Substitutions in a nanobody designed against a halobacterial output domain

The target is a Halobacterial output domain-containing protein from Halogeometricum.

Target sequence: MSNDTTTADSNAVPTNEPPRERLLHEIVSRVAEANDCGVFDLRPVSEVVDPEALEALLIASNTTMTVTFAYEGGLVRVSEAGVEFEFELD

Starting nanobody, numbered sequentially along the chain: QVKLEESGGGLVQAGGSLRLSCAASGRTIRYWEMGWFRQTPGKERELVAAILGDGSSTHYADSVKGRFTISRDNAKSTVYLQMNSLKPEDTAVYYCAARGLDDYTDYWGPGTQVTVSS

This is the structural model for those sequences.
């Protein structure tokens, strides 16, 4: 018996969590961890990539997309599988 | 628009403790990075402590590690800085900061004075 346990008023309406901010948070968290620093030590990610454009490509495309961009001494790679960061070598 | 308001500053004896609070209002800041900075006259503003998103990671300046603790309560949109074992060198204006992830804007509170007397 796996009844619908929600008595919620939500009516399958998306939560008020903004997908763009979740994505950006994942990006900056990965990069900060790799650099062993706090997020405030990084340049704002919006100085590097347009967050609205990034969201449009990854969410609105209806196809599989991978976006790669340079940030804080390495490359960020964003896809449906998640966020990856790798330092660039000279 | 986001507003940040600090409280809890004041005068305290060396070795004492203070707890700073920063209340955020205006919009949801659940994923935003929050932190405390401090500035003394003639010096650049320095990061004291930062806390990521919903509290998953914290970072501290070396000068305060072991003495200061940052925490957050996302239900109240409030960030705290517990300051223990205070030293005269900790005297500064303390600023709460938040970084909006989807714009180019850092938000700052007006600052609160902390004065540690010997």
């Amino acid at each position: 018996m796996s009844n619908d346990t929600t008595t919620a008023d939500s009516n399958a309406v998306p939560t008020n969590e903004p997908p763009r901010e979740r994505l950006l948070h994942e990006i900056v968290s990965r990069v900060a961890e790799a650099n062993d620093c706090g997020v405030f030590d990084l340049r704002p990610v919006s100085e590097v990539v347009d967050p609205e454009a990034l969201e449009a490509l990854l969410i609105a495309s209806n196809t599989t997309m991978t976006v790669t961009f340079a940030y804080e001494g390495g490359l960020v790679r964003v896809s449906e599988a998640g966020v990856e960061f790798e330092f660039e070598l000279d | 628009q986001v507003k940040l308001e600090e409280s809890g500053g004041g005068l305290v004896q060396a070795g004492g403790s203070l707890r700073l609070s920063c209340a955020a209002s205006g919009r949801t800041i659940r994923y935003w990075e929050m932190g405390w900075f401090r500035q003394t006259p003639g010096k650049e503003r320095e990061l004291v402590a930062a806390i990521l998103g919903d509290g998953s990671s914290t970072h501290y300046a070396d000068s305060v590690k072991g003495r200061f603790t940052i925490s957050r309560d996302n239900a109240k949109s409030t960030v705290y800085l517990q300051m223990n074992s205070l030293k005269p060198e900790d005297t500064a204006v303390y600023y709460c900061a938040a970084r909006g992830l989807d714009d180019y804007t850092d938000y700052w509170g007006p600052g609160t004075q902390v004065t540690v007397s010997s």

All structures and effects on binding described here are computed from models of the interface, and none has been measured.

Design 1. L101F, in CDR3 of the starting nanobody, is computed to be unfavorable. The original leucine rests against L24 and H25 on a target helix, whereas the phenylalanine variant cannot be placed reliably on the target. Both side chains are hydrophobic, which suggests that the problem is shape: a rigid aromatic ring may not fit where the smaller aliphatic group does. The starting sequence remains the working design.

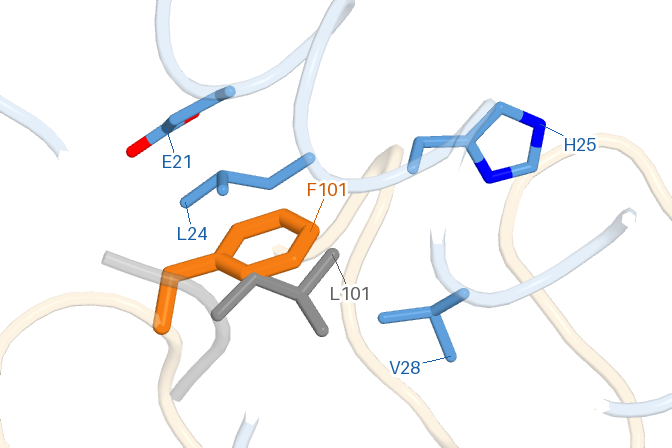
L101F beside target E21, L24, H25 and V28, with the old side chain in gray, the new one in orange and target residues in blue. Throughout, dashed lines are the polar contacts of just the one model drawn; the text counts only contacts that most of the models share.

Design 2. The combination Y31D/L52R/L101V, with one substitution in each CDR, is predicted to destabilize the complex. In the working design, Y31 hydrogen bonds to target E17 and R22 and packs against both, as well as E21 and H25. Nanobody L52 lies against target S29 and V39, and L101 against L24 and H25. Aspartate would replace a broad ring with a negative charge near two glutamates, and arginine would bring a charge to an uncharged patch. Either could be costly, but the variant has no well-defined pose and the three effects cannot be separated. None is kept.

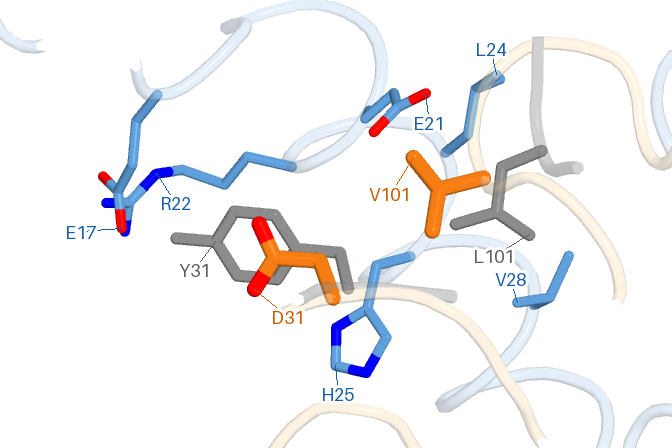
Y31D and L101V laid onto the earlier pose, with target E17, E21, R22, L24, H25 and V28.

Design 3. H59T, in CDR2, is predicted to be damaging. The histidine hydrogen bonds to the backbone of target C37 and packs against C37 and G38; with threonine, the position of the nanobody becomes uncertain. Threonine can also form hydrogen bonds, but it is probably too short to reach as far and offers no flat ring for packing. H59 stays.

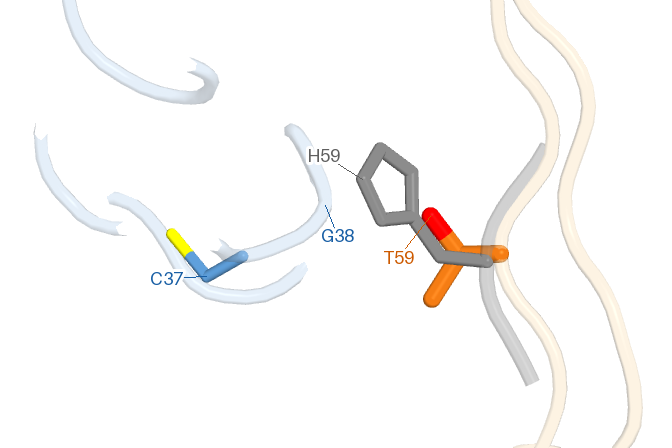
H59T near target C37 and G38.

Design 4. W32Y/A98H/D102W, spanning CDR1 and CDR3, is computed to be unfavorable. Before the change, W32 donates a hydrogen bond to target E21 and A98 only grazes target F40. Nanobody D102 forms a salt bridge with target R20, although it also sits close to the like charge of E21. The substitutions move the hydrogen bond donor, remove the salt bridge and add bulk at two CDR3 positions. No dependable pose emerges to show which matters most, and the working design is unchanged.

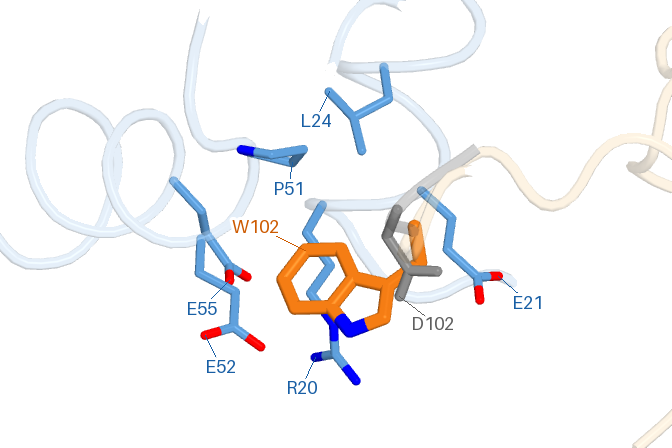
D102W with target R20, E21, L24, P51, E52 and E55.

Design 5. For Y31R, in CDR1, the computed effect is unfavorable. Arginine might seem a good partner for target E17 and E21, but the variant finds no convincing placement. The tyrosine it replaces combines ring packing with hydrogen bonds to both acidic E17 and basic R22. A plausible reading is that this mixed-charge surface suits a neutral, polar aromatic better than a cation that R22 could repel. Y31 is retained.

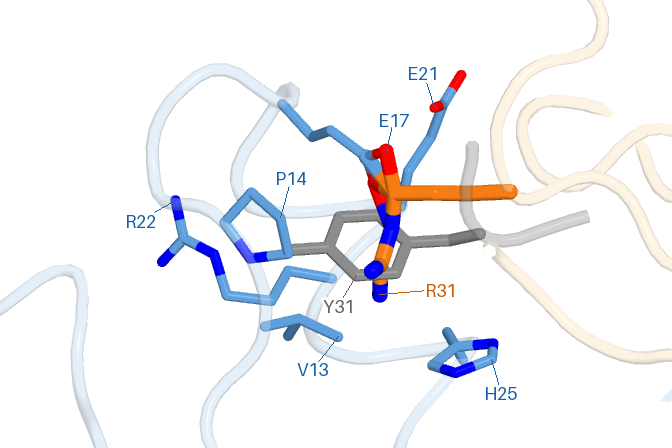
Y31R among target V13, P14, E17, E21, R22 and H25.

Design 6. Together, Y31D/L52F/Y104W are predicted to destabilize the complex. The set again removes the CDR1 tyrosine from the target patch around E17 and R22, and it enlarges the CDR2 side chain facing target S29 and V39. In CDR3, tryptophan replaces a tyrosine that packs on target P44 and E47 and hydrogen bonds to E47. Loss of Y31 is a reasonable suspect given design 5, but the pose is unresolved and crowding by either new ring is also possible. The set is discarded.

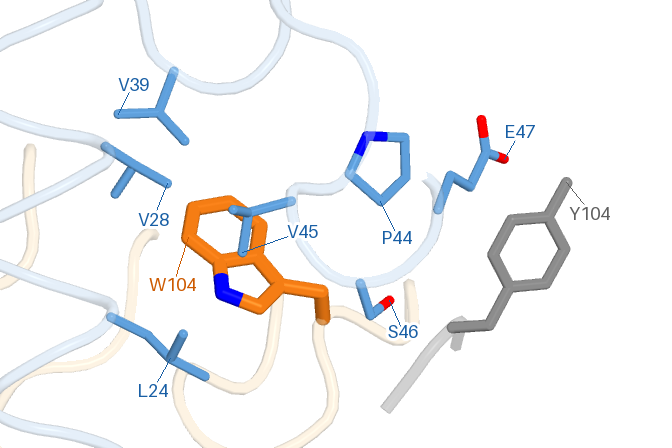
Y104W laid onto the earlier pose, with target L24, V28, V39, P44, V45, S46 and E47.

Design 7. A50S/D102M/Y104K is predicted to be tolerated, with essentially no net change. Serine at CDR2 position 50 packs against target F40 as alanine does. In CDR3, M102 gives up the salt bridge to target R20 but still packs on R20 and E21, and also reaches P51. K104 makes only glancing contact with target P44, S46 and E47, with no salt bridge in place of the tyrosine's hydrogen bond. Elsewhere, nanobody R27 and W32 lose their polar contacts with target E21. The added packing and relief of charge repulsion at position 102 may offset these losses. With no gain, the starting sequence remains the working design.

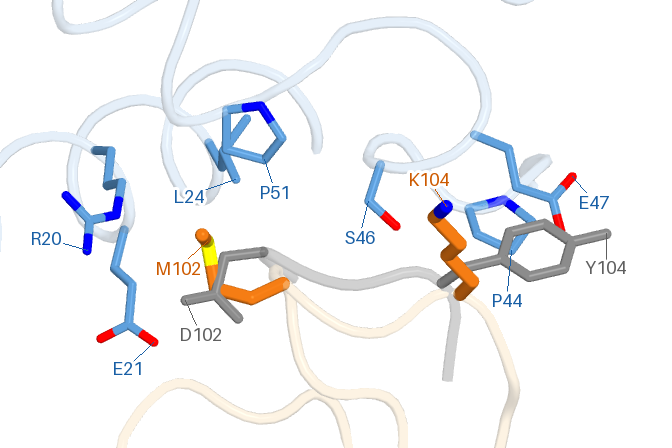
D102M and Y104K with target R20, E21, L24, P44, S46, E47 and P51.

Design 8. The substitutions R27Y/M34L/A97M are predicted to be damaging. In CDR1, R27 forms a salt bridge with target E21 and M34 lies just within reach of target F40, while A97 of CDR3 packs directly against that ring. The variant yields no trustworthy pose. Because design 7 loses the R27 salt bridge at no net cost, crowding of F40 by the longer M97 or disturbed packing within the nanobody may be more relevant, although neither is tested alone. The set is not carried forward.

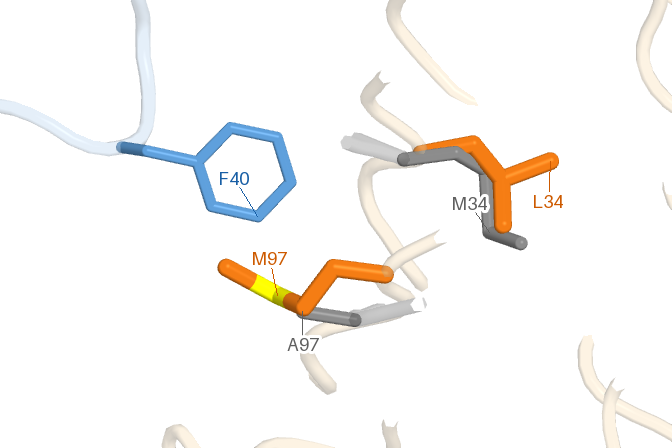
A97M and M34L beside target F40.

Design 9. E33M/S57I/L101V, one substitution per CDR, is predicted to stabilize the complex substantially. M33 packs on target V39 and F40 as the glutamate does, but without holding a charge against two hydrophobic side chains. Where S57 has no consistent contact, I57 packs against target H25 and E26. V101 preserves the contacts with target L24 and H25 using a smaller side chain, so valine here is compatible with a good model despite its presence in design 2. The pose also shifts: nanobody Y31 trades packing on target E21 and R22 for N16 and P18, framework L47 meets target G38, and the R27 salt bridge disappears. A better hydrophobic match is a likely explanation, but no single substitution can be credited. All three enter the working design.

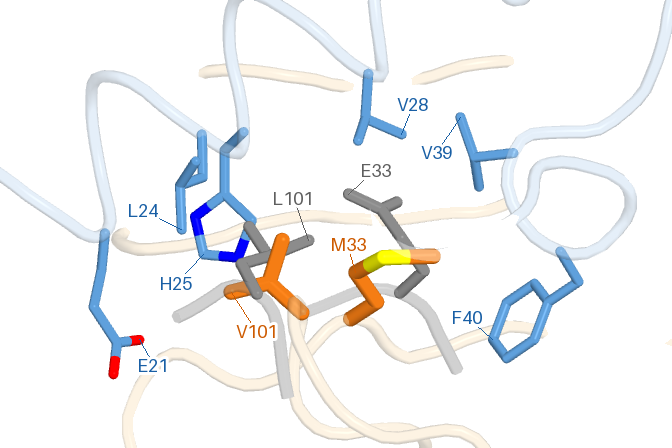
L101V and E33M with target E21, L24, H25, V28, V39 and F40.

Design 10. D103G, in CDR3, is computed to be strongly unfavorable. The aspartate only brushes target P44, yet the glycine variant has no reliable pose. Direct contacts do not explain so large an effect. Glycine may loosen the loop that presents the neighboring V101, D102 and Y104 to the target. D103 is kept.

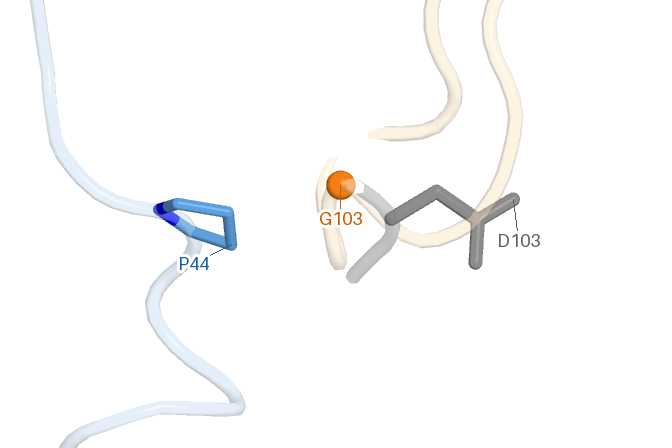
D103G near target P44.

Design 11. With Y31R/M33R/G35Q, all in CDR1, the complex is predicted to be greatly destabilized. In the working design, Y31 packs along target N16, E17 and P18, and its backbone hydrogen bonds to target H25. Nanobody M33 covers target V39 and F40, and G35 lies at the edge of F40. The variant, which cannot be positioned with confidence, repeats the substitution of design 5, returns a charge to the hydrophobic patch and adds a side chain where there may be little room. Any of these could contribute, and none is adopted.

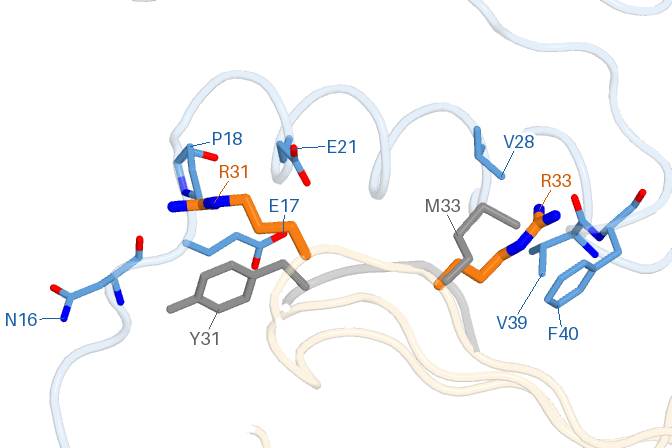
Y31R and M33R laid onto the earlier pose, with target N16, E17, P18, E21, V28, V39 and F40.

Design 12. G53F/D102E/D106Y is predicted to be severely damaging. Beforehand, G53 of CDR2 lies lightly against target E17 and H25, while in CDR3, D102 pairs with target R20 and D106 makes marginal contact with target F40. Glutamate keeps the charge at position 102 but extends its reach, and the other substitutions introduce large rings, one at a glycine that may help the loop turn. Steric strain is plausible, but no clear pose is available to locate it. The working design stays as it is.

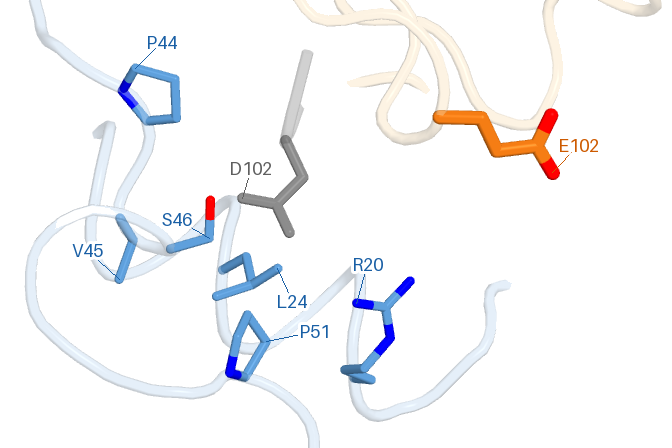
D102E laid onto the earlier pose, with target R20, L24, P44, V45, S46 and P51.

Design 13. The computed effect of G35Y/S56T/D102A is highly unfavorable. Nanobody G35 and S56 make only slight contact with target F40 and R22, respectively, and D102 supplies the salt bridge to target R20. Threonine is a modest change, whereas alanine removes the carboxylate and tyrosine puts a large ring in place of glycine. The resulting pose is indeterminate. Designs 11 and 13 both enlarge G35, consistent with limited space beside F40, but each carries other substitutions. This set is also dropped.

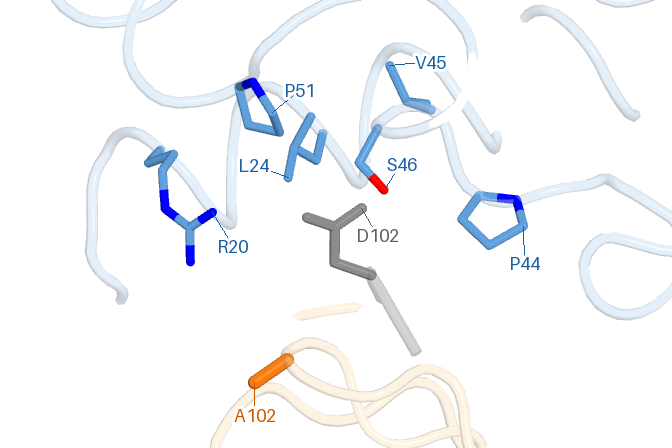
D102A laid onto the earlier pose, with target R20, L24, P44, V45, S46 and P51.

Design 14. D106I, in CDR3, is predicted to be highly advantageous. The aspartate scarcely reaches target F40, whereas isoleucine packs against it, and framework L47 now contacts the same ring. Nanobody D102 loses its salt bridge to target R20 and instead settles against target L24 and S46. The gain from this single substitution probably reflects a more complete hydrophobic enclosure of F40 and removal of a charge from its rim. It also indicates that the R20 salt bridge is dispensable in the model. I106 joins the working design.

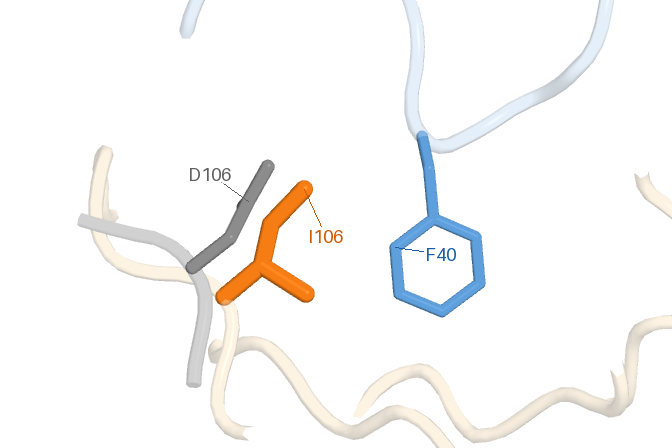
D106I beside target F40.

Design 15. I106M is computed to be neutral. Methionine maintains the packing on target F40, while nanobody M33 gains contact with target H25 and A97 loses its packing on F40. Position 106 therefore appears to accept either a branched or a flexible aliphatic side chain, with small adjustments nearby. The working design keeps isoleucine.

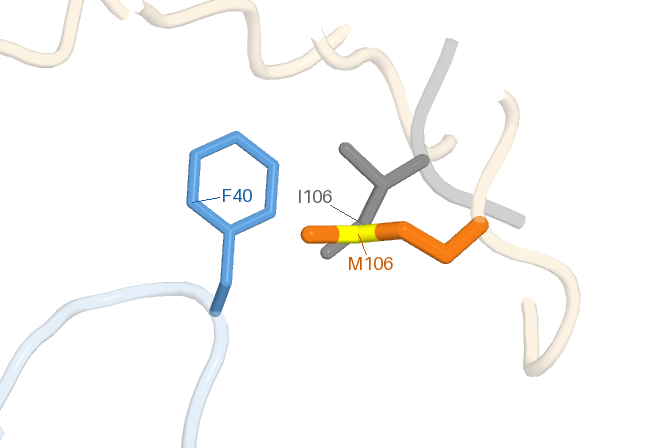
I106M beside target F40.

Design 16. Y104I, in CDR3, is predicted to be tolerated, neither helping nor harming appreciably. Isoleucine still packs on target P44 but lacks the tyrosine's packing and hydrogen bond with target E47. The E47 interaction thus seems to contribute little, in keeping with its loss in design 7. Y104 is retained.

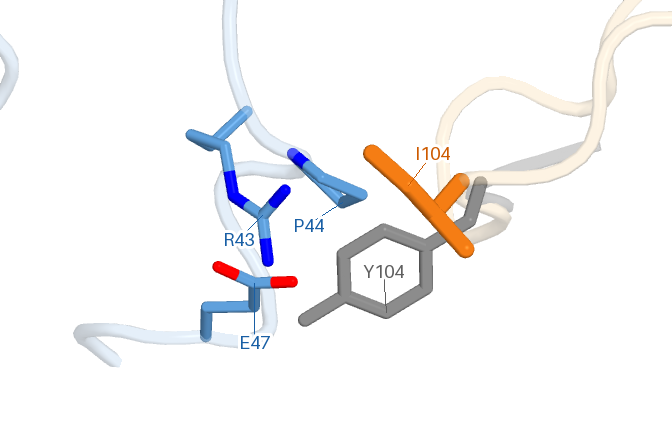
Y104I with target R43, P44 and E47.

The best design overall is design 14, which carries E33M/S57I/L101V/D106I. Its interface is modelled with confidence, and its predicted binding is far better than that of the starting nanobody.

Final sequence: QVKLEESGGGLVQAGGSLRLSCAASGRTIRYWMMGWFRQTPGKERELVAAILGDGSITHYADSVKGRFTISRDNAKSTVYLQMNSLKPEDTAVYYCAARGVDDYTIYWGPGTQVTVSS

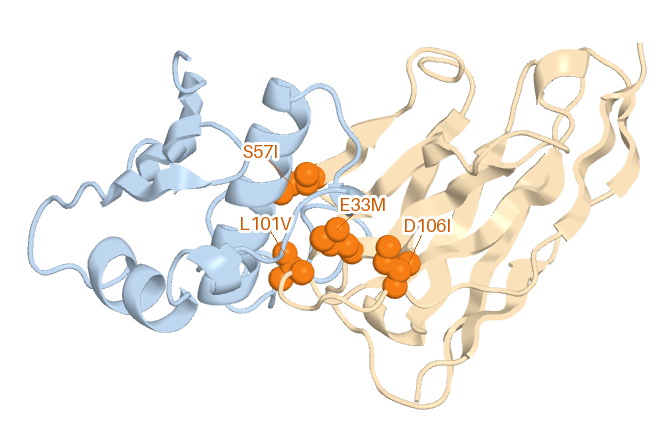
The final complex, with the target in pale blue, the nanobody in pale orange and side chains that differ from the start as orange spheres.

The predictions favor, above all, a binder that encloses target F40 and the adjacent V39 in nonpolar side chains. Nanobody M33, F37, L47, A97 and I106 surround F40, together with R99, which also hydrogen bonds to the backbone of target L42. The clearest single gain comes from replacing aspartate with isoleucine at position 106, where methionine serves equally well. A second patch, along target L24, H25 and E26, is matched by aliphatic side chains at nanobody positions 52, 57 and 101.

Around these patches, the models favor tyrosine at nanobody position 31, lying along target N16 to P18, and histidine at 59, which in the final pose hydrogen bonds to target S29 and packs on E33 and V39. Nanobody D54 forms a salt bridge with target R22, and D102 hydrogen bonds to target V45 and S46, though only designs with several substitutions probe position 102 and none probes 54. Position 104 accepts tyrosine or isoleucine against target P44, and the starting salt bridges to target R20 and E21 need not be preserved.

The substitutions predicted to be damaging on their own are arginine at nanobody position 31, threonine at 59, phenylalanine at 101 and glycine at 103, the last despite little direct contact. More tentatively, the predictions argue against placing acidic side chains beside target F40 and against adding bulk at nanobody G35, G53 or A97.